# Editing a nanobody against ribosome-binding factor A

The site on ribosome-binding factor A from *Geobacter metallireducens* posed a mixed chemical problem. A helix ending in lysine ran into a loop and then a strand, placing charge, exposed backbone and hydrophobic side chains close together. Covering such a surface means burying nonpolar groups while replacing the hydrogen bonds that polar groups would otherwise make with water.

Target sequence: MYKRSDKVAEAIHELVSGLLVKGLKDPRIGFVTITGVKVSDDIRHATIYYTVMGSDEAKKSTLHGLNSSVGFIRKEVSKELRLRFAPELIFKYDESIEYGNRIDQLLKEIGSEEGGND

Starting nanobody (VHH): EVQLVESGGGLVQPGGSLRLSCAASGFTFDDYALSWVRQAPGKGLEWVSYISGEPGNTNYADSVKGRFTISRDNSKNTLYLQMNSLRAEDTASYYCARQSRKYVGFDVWGQGTLVTVSS

Predicted starting complex, target first:
């Protein structure tokens, strides 16, 4: 199951996660976690899936900050991966995760078995 | 060994203030985002606040926004939580947690420090 695009996706995931954890200059970026990266077969496009801890306002603010930072992130990707041309980067909220499900797993303490099933 | 050790908890009256500290060792502190997470007696974990490594992006749960301030001193490998205008519902064990760089979640936890807000 080896593909160059999959290898690039894995590298982008690690690099972007590191940039976010260390911190970007845009203060609108809150507590964001990268959940996955998909890279096109021709390595011209990368979709970076993410989730955000907190309110809907934090989610909206983070999206604006991420979009404003795309140019910087793309340069870092190109530099670190030694790509001839950096792929276009699109940040997309990970809709496969219900509100707080993955974040709740981060925070979950065993002890609740009602309704929501945890 | 990677460690986070909280301190500064105690008994305080409503409206009072406390400052929590979290001493980090065994890793490059400023490469990691950190959070405060709390657990009230008999309840689940509640995320409180987050700070990135540098330049220090911050975020807060709505329940503490305006009252709590997260900060860090990377030269001392220490994370802080300044808690003002404390309320009874802030009573909890407060944990320092390091965000994973590889997967969703926290990969290092402290043992917690107890804050009791009571008359």
């Amino acid at each position: 199951m080896y593909k160059r695009s999959d290898k690039v996706a894995e590298a982008i995931h690690e690099l972007v996660s590191g940039l976010l954890v260390k911190g970007l200059k845009d203060p609108r970026i809150g507590f964001v976690t990268i959940t996955g990266v998909k890279v096109s077969d021709d390595i011209r496009h990368a979709t970076i899936y993410y989730t955000v801890m907190g309110s809907d306002e934090a989610k909206k603010s983070t999206l604006h900050g991420l979009n404003s930072s795309v140019g910087f992130i793309r340069k870092e990707v190109s530099k670190e991966l030694r790509l001839r041309f950096a792929p276009e980067l699109i940040f997309k909220y990970d809709e496969s995760i219900e509100y707080g499900n993955r974040i709740d797993q981060l925070l979950k303490e065993i002890g609740s078995e009602e309704g929501g099933n945890d | 060994e990677v460690q986070l050790v909280e301190s500064g908890g105690g008994l305080v009256q409503p409206g009072g203030s406390l400052r929590l500290s979290c001493a980090a060792s065994g890793f490059t502190f400023d490469d990691y985002a950190l959070s405060w997470v709390r657990q009230a007696p008999g309840k689940g974990l509640e995320w409180v606040s987050y700070i990135s490594g540098e330049p220090g992006n911050t975020n807060y749960a709505d329940s503490v926004k305006g009252r709590f301030t997260i900060s860090r001193d990377n030269s001392k490998n220490t994370l802080y939580l300044q808690m003002n205008s404390l309320r009874a519902e802030d009573t909890a064990s407060y944990y320092c947690a390091r965000q994973s760089r590889k997967y969703v979640g926290f990969d290092v936890w402290g043992q917690g420090t107890l804050v009791t807000v009571s008359s």

Every structure here was predicted, and every binding verdict was computed from those models rather than measured. Numbering is sequential along each chain and follows no antibody scheme.

Initially, the binder's CDR1 loop met target Val21 and Lys22, CDR2 followed the adjoining loop, and CDR3 reached the strand. Framework residues covered target Phe31, Met53 and Leu107. Each variant was compared with the parent, meaning the best design at that point.

## 1. p.Asp30Ala + p.Tyr50Arg + p.Ser100Gly

When introduced together, p.Asp30Ala + p.Tyr50Arg + p.Ser100Gly impaired predicted binding. Binder Tyr50 in CDR2 had rested against target Gly30 and Phe31, whereas binder Asp30 and Ser100 only grazed the helix. Lost aromatic packing was a plausible cause, but the variant had no reliable pose and the edits could not be separated. The starting design remained the parent.

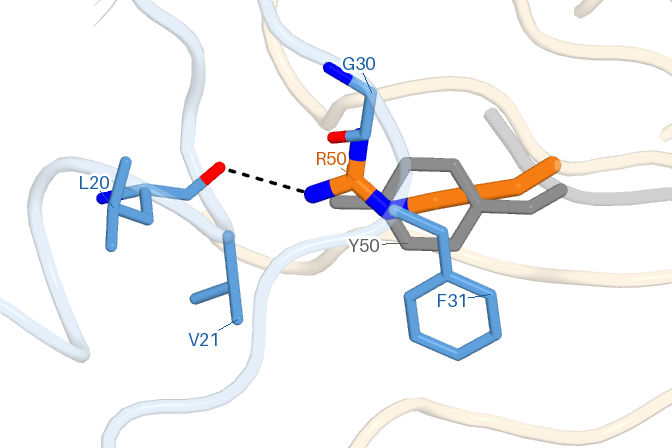
The p.Tyr50Arg edit, with the old side chain in gray, the new in orange, and target Leu20, Val21, Gly30 and Phe31 in blue. In every panel, a dashed line is a polar contact in that particular model; some don't hold up in repeat predictions, and the text doesn't count them.

## 2. p.Asp30Glu + p.Ala33Gly + p.Gly53Phe

Status of p.Asp30Glu + p.Ala33Gly + p.Gly53Phe: predicted affinity greatly diminished versus the parent, which was kept. Binder Ala33 (CDR1) and Gly53 (CDR2) had both made backbone hydrogen bonds to target Val21, with the glycine also bonding to target Lys22. So close an approach may have left no room for phenylalanine, while binder position 33 lost a packing methyl group. No dependable model emerged to confirm either idea.

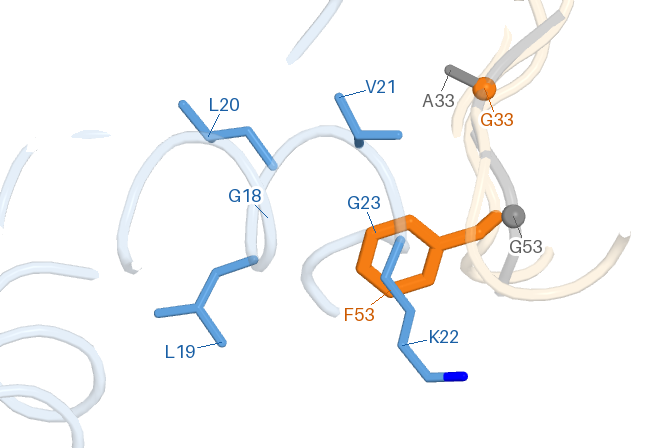
The p.Gly53Phe and p.Ala33Gly edits laid onto the parent's pose, beside target Gly18 through Gly23.

## 3. p.Gln99Met

The p.Gln99Met edit amounted to a roughly neutral change in predicted binding and was not adopted. Binder Gln99 in CDR3 had touched target Val21 and Phe31 and hydrogen-bonded to the backbone of target Val32. Methionine, lacking the amide, kept only target Phe31. Some helix contacts elsewhere disappeared, perhaps offset by gains that included a salt bridge from binder Asp30 to target Lys22.

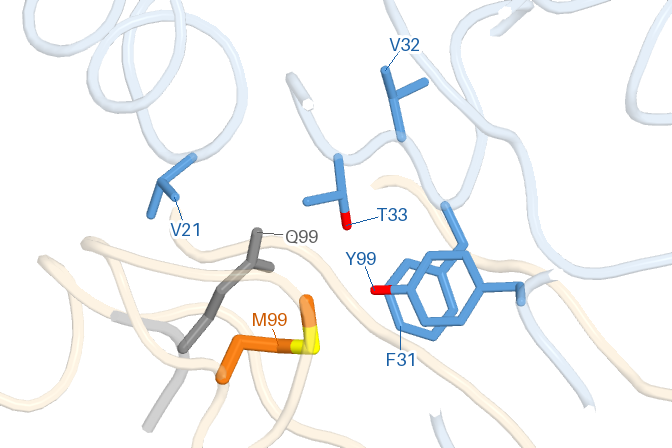
The p.Gln99Met edit near target Val21, Phe31, Val32 and Thr33.

## 4. p.Ser52Asn + p.Gly56Ser + p.Phe106Met

In silico, the affinity of p.Ser52Asn + p.Gly56Ser + p.Phe106Met improved over the parent. In CDR2, Asn52 settled against target Gly23, which serine had only brushed, and Ser56 added a hydrogen bond to the backbone of target Leu24, while binder Asn57 lost its own bond there. In CDR3, Met106 preserved contact with target Phe31. A closer fit to the loop seemed plausible, though no single edit could be credited. All three were carried forward.

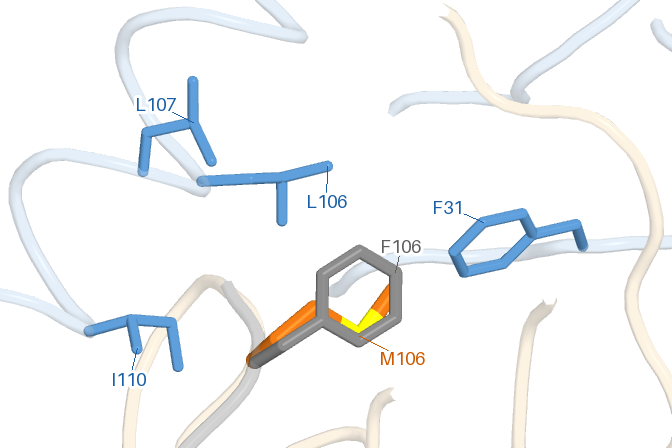
The p.Phe106Met edit among target Phe31, Leu106, Leu107 and Ile110.

## 5. p.Asp31Gly + p.Asn52Val + p.Gly53Leu

Once edited by p.Asp31Gly + p.Asn52Val + p.Gly53Leu, the binder was expected to bind far less strongly. The edits removed the CDR1 carboxylate that paired with target Lys22 and put branched hydrophobic groups where CDR2 hugged the helix end. Lost charge pairing or crowding could have been responsible, but the variant's placement was uncertain. The parent stood.

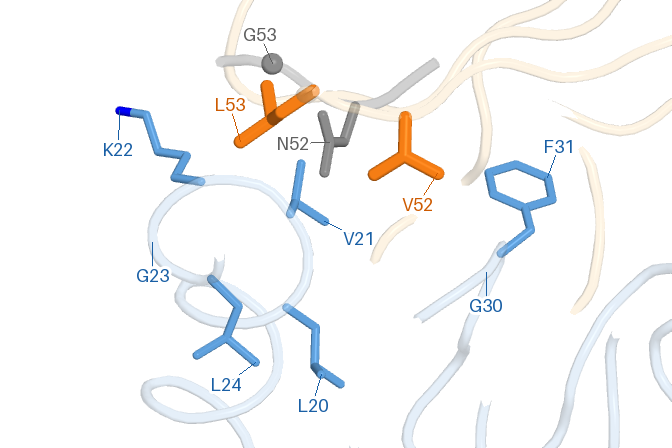
The p.Asn52Val and p.Gly53Leu edits beside target Leu20 through Leu24.

## 6. p.Gln99Arg + p.Arg101Glu + p.Met106Leu

When introduced into CDR3, p.Gln99Arg + p.Arg101Glu + p.Met106Leu severely impaired modelled binding and was discarded. Binder Gln99 and Arg101 had hydrogen-bonded to the backbones of target Val32 and Gly18, respectively, and binder Met106 had lain against target Phe31. New charges beside nonpolar surface may have been costly to bury, although no trustworthy pose supported that inference.

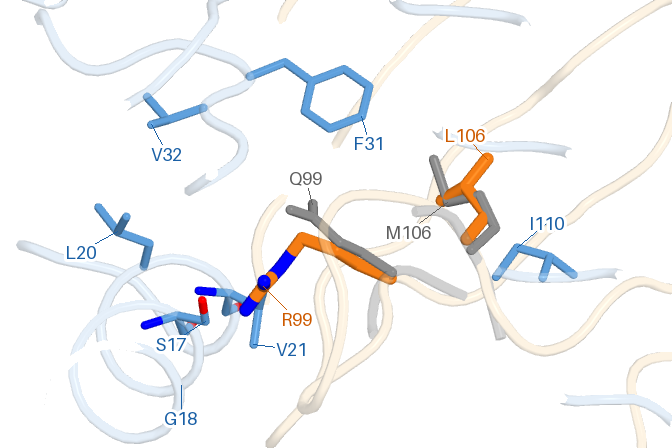
The p.Gln99Arg and p.Met106Leu edits laid onto the parent's pose, near target Val21, Phe31, Val32 and Ile110.

## 7. p.Val104Lys

Status of p.Val104Lys: computed affinity diminished versus the parent. Binder Val104 in CDR3 had nestled against target Thr33, Thr35 and Leu106, and lysine retained only the first of these. A compact nonpolar side chain apparently bridged strand and helix better than a long charged one. Valine stayed.

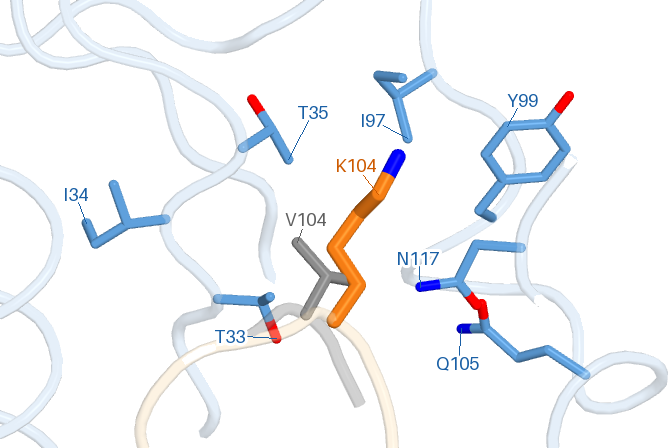
The p.Val104Lys edit beside target Thr33, Ile34 and Thr35.

## 8. p.Val108Asn

The p.Val108Asn edit read as a downgrade to predicted binding and was dropped. Neither residue at this CDR3 position made a lasting contact with the target. Elsewhere, the binder gained packing against target Ile103 and Asp104 and lost some against target Gly18. These contacts did not explain the decline.

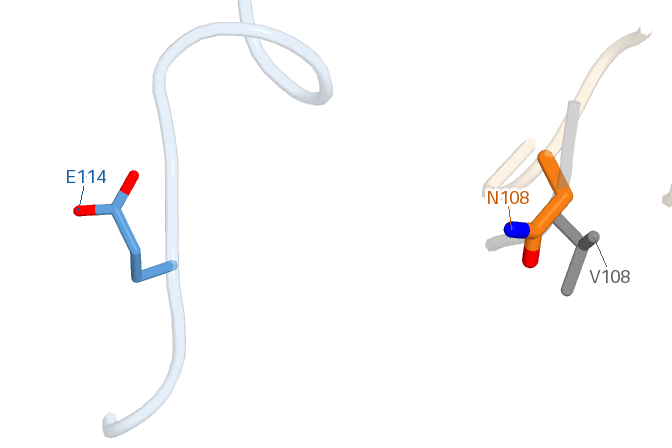
The p.Val108Asn edit, shown with target Glu114.

## 9. p.Tyr50Arg

In silico, the p.Tyr50Arg variant's affinity declined relative to the parent. Arginine preserved tyrosine's contact with target Phe31 and added a hydrogen bond to the backbone of target Leu20. That bond probably did not repay the cost of replacing an aromatic ring with a partly buried charge. Tyrosine was retained.

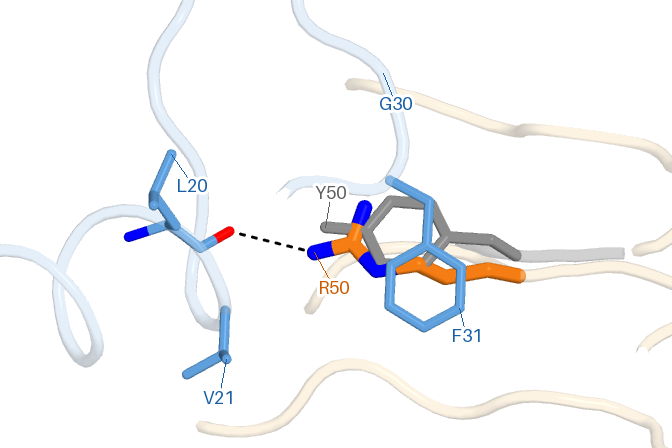
The p.Tyr50Arg edit near target Leu20, Val21, Gly30 and Phe31.

## 10. p.Asn57Asp

With p.Asn57Asp, the binder was predicted to bind much less strongly. Binder Asn57 in CDR2 had hydrogen-bonded to the backbone at target Asp26, Pro27 and Ile29. Aspartate has nearly the same shape, but its charged side chain cannot donate hydrogen bonds, which suggested that the loop's carbonyls needed a donor. The variant could not be placed reliably and was set aside.

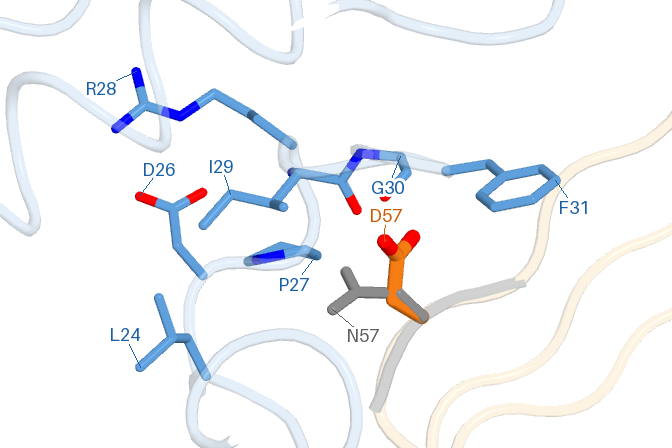
The p.Asn57Asp edit laid onto the parent's pose, beside target Leu24, Asp26, Pro27 and Ile29.

## 11. p.Asp30Arg

When introduced into CDR1, p.Asp30Arg improved predicted binding. In the parent, binder Asp30 had made a salt bridge and a backbone hydrogen bond with target Lys22, which arginine scarcely reached. Binder Tyr50 regained contact with target Gly30, while binder Trp109 lost target Ile110. The contacts offered no clear reason for the gain. This variant became the parent.

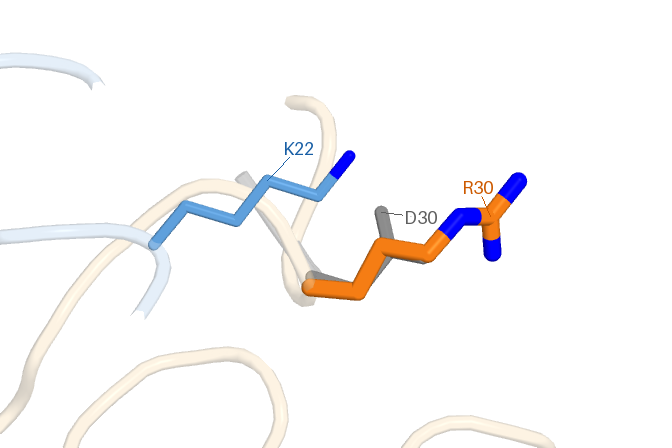
The p.Asp30Arg edit, shown with target Lys22.

## 12. p.Asn52Trp

Status of p.Asn52Trp: predicted affinity sharply diminished versus the parent. Binder Asn52 had sat against target Gly23, just past the helix. An indole ring was probably too large for this close approach, although the variant gave no credible pose to inspect. Asparagine was kept.

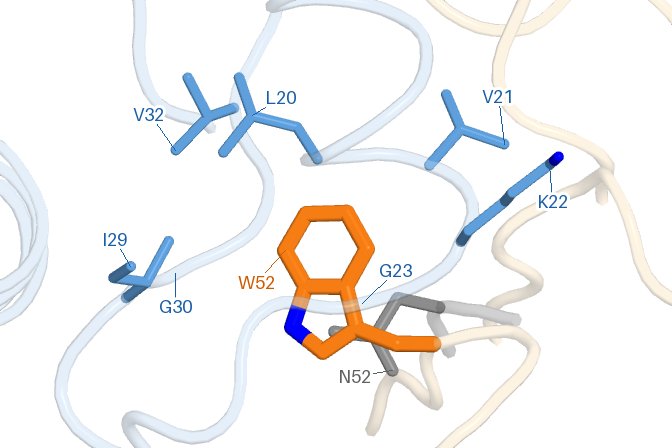
The p.Asn52Trp edit near target Val21, Lys22, Gly23 and Ile29.

## 13. p.Arg101Tyr

The p.Arg101Tyr edit counted as a large downgrade to computed binding and was rejected. Like arginine, tyrosine at this CDR3 position lay against target Gly18 and Val21. Binder Met106 lost target Leu107, and a hydrogen bond from binder Asn57 moved from target Pro27 to Asp26. The rigid ring may have shifted the binder, but these modest changes did not explain so large a loss.

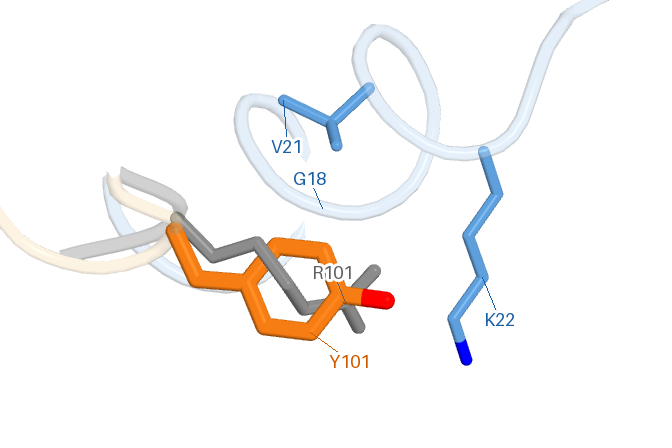
The p.Arg101Tyr edit beside target Gly18, Val21 and Lys22.

## 14. p.Arg101Val

In silico, the p.Arg101Val variant's affinity improved over the parent. Valine kept arginine's packing against target Gly18 and Val21 and added target Ser17. A short, branched side chain seemed to fit this helix face better than either a long cation or a broad ring. The edit was carried forward.

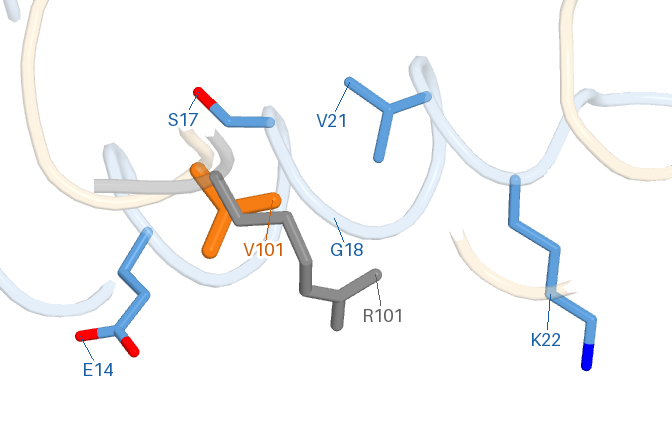
The p.Arg101Val edit beside target Glu14, Ser17, Gly18 and Val21.

## 15. p.Tyr50Lys

Edited by p.Tyr50Lys, the binder was expected to bind far less strongly, and the parent was retained. Binder Tyr50 had covered target Gly30 and Phe31, whereas the lysine variant found no convincing pose. Both cations tried here thus fared worse than tyrosine. Arginine may have lost less because its flat guanidinium group can partly imitate a ring.

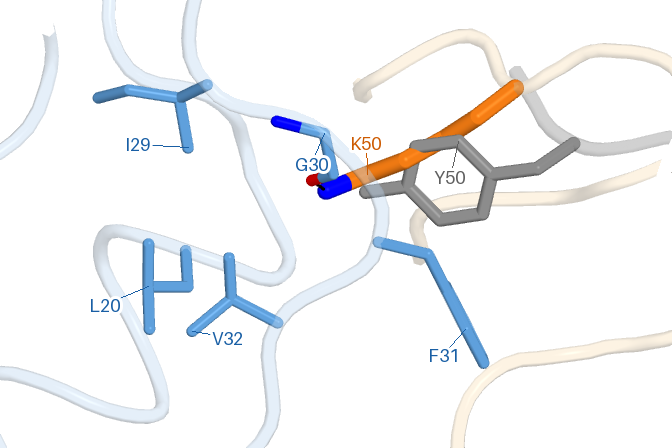
The p.Tyr50Lys edit near target Leu20, Gly30, Phe31 and Val32.

## 16. p.Asp31Ile + p.Gln99Ser + p.Asp107Trp

When introduced together, p.Asp31Ile + p.Gln99Ser + p.Asp107Trp greatly impaired predicted binding. Binder Asp31 had paired with target Lys22, and binder Gln99 had combined packing with hydrogen bonds to target Val32 and Thr33. Binder Asp107 had only skimmed target Ile110. Isoleucine cannot form the salt bridge and serine probably lacked glutamine's reach, but with three edits and an unresolved pose, the cause stayed open. The parent was unchanged.

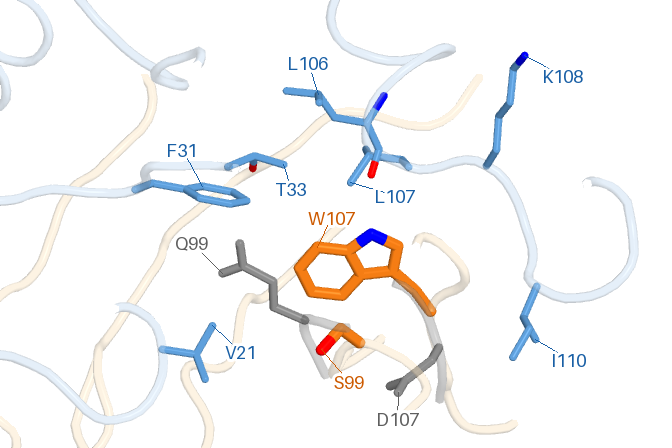
The p.Gln99Ser and p.Asp107Trp edits laid onto the parent's pose, near target Val21, Phe31, Thr33 and Ile110.

## The resulting design

The best design carried p.Asp30Arg + p.Ser52Asn + p.Gly56Ser + p.Arg101Val + p.Phe106Met. Its predicted binding was far better than that of the start, and its interface was modelled with confidence.

Final sequence: EVQLVESGGGLVQPGGSLRLSCAASGFTFRDYALSWVRQAPGKGLEWVSYINGEPSNTNYADSVKGRFTISRDNSKNTLYLQMNSLRAEDTASYYCARQSVKYVGMDVWGQGTLVTVSS

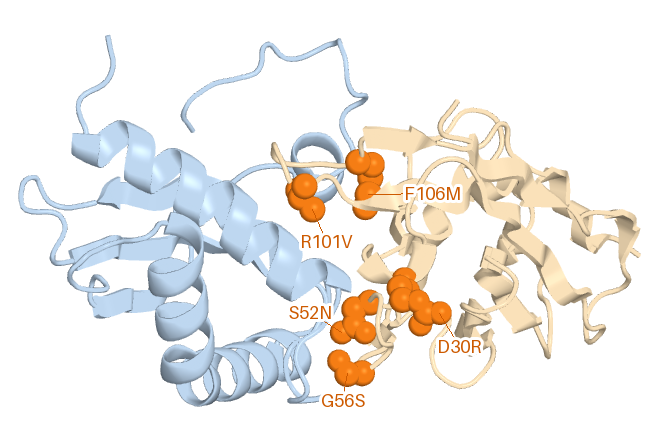
The whole final complex, with the target in pale blue, the binder in pale orange and side chains that differ from the start as orange spheres.

## What this target wants from a binder

Along the target's loop, the predictions favored small or neutral polar CDR2 residues: Gly53 for close backbone approach, Asn52 and Ser56 alongside it, and Asn57 as a likely donor to backbone carbonyls. At the helix, they favored compact Val101 on the binder, with binder Ala33 against target Val21 and binder Asp31 paired with target Lys22, although those two binder residues were only edited in combinations.

Around target Phe31, the preferred binder kept aromatic Tyr50 beside Trp47 and Met106. Binder Gln99 hydrogen-bonded to the strand, though methionine did about as well. Nonpolar binder Val104 linked strand and helix, while framework Val37, Leu45 and Trp109 covered target Leu107.

The predictions disfavored positive charge at binder positions 50 and 104, a carboxylate at 57, and large rings at 52 and 101. They also preferred arginine to aspartate at binder position 30 and valine to asparagine at 108, for reasons the contacts did not reveal.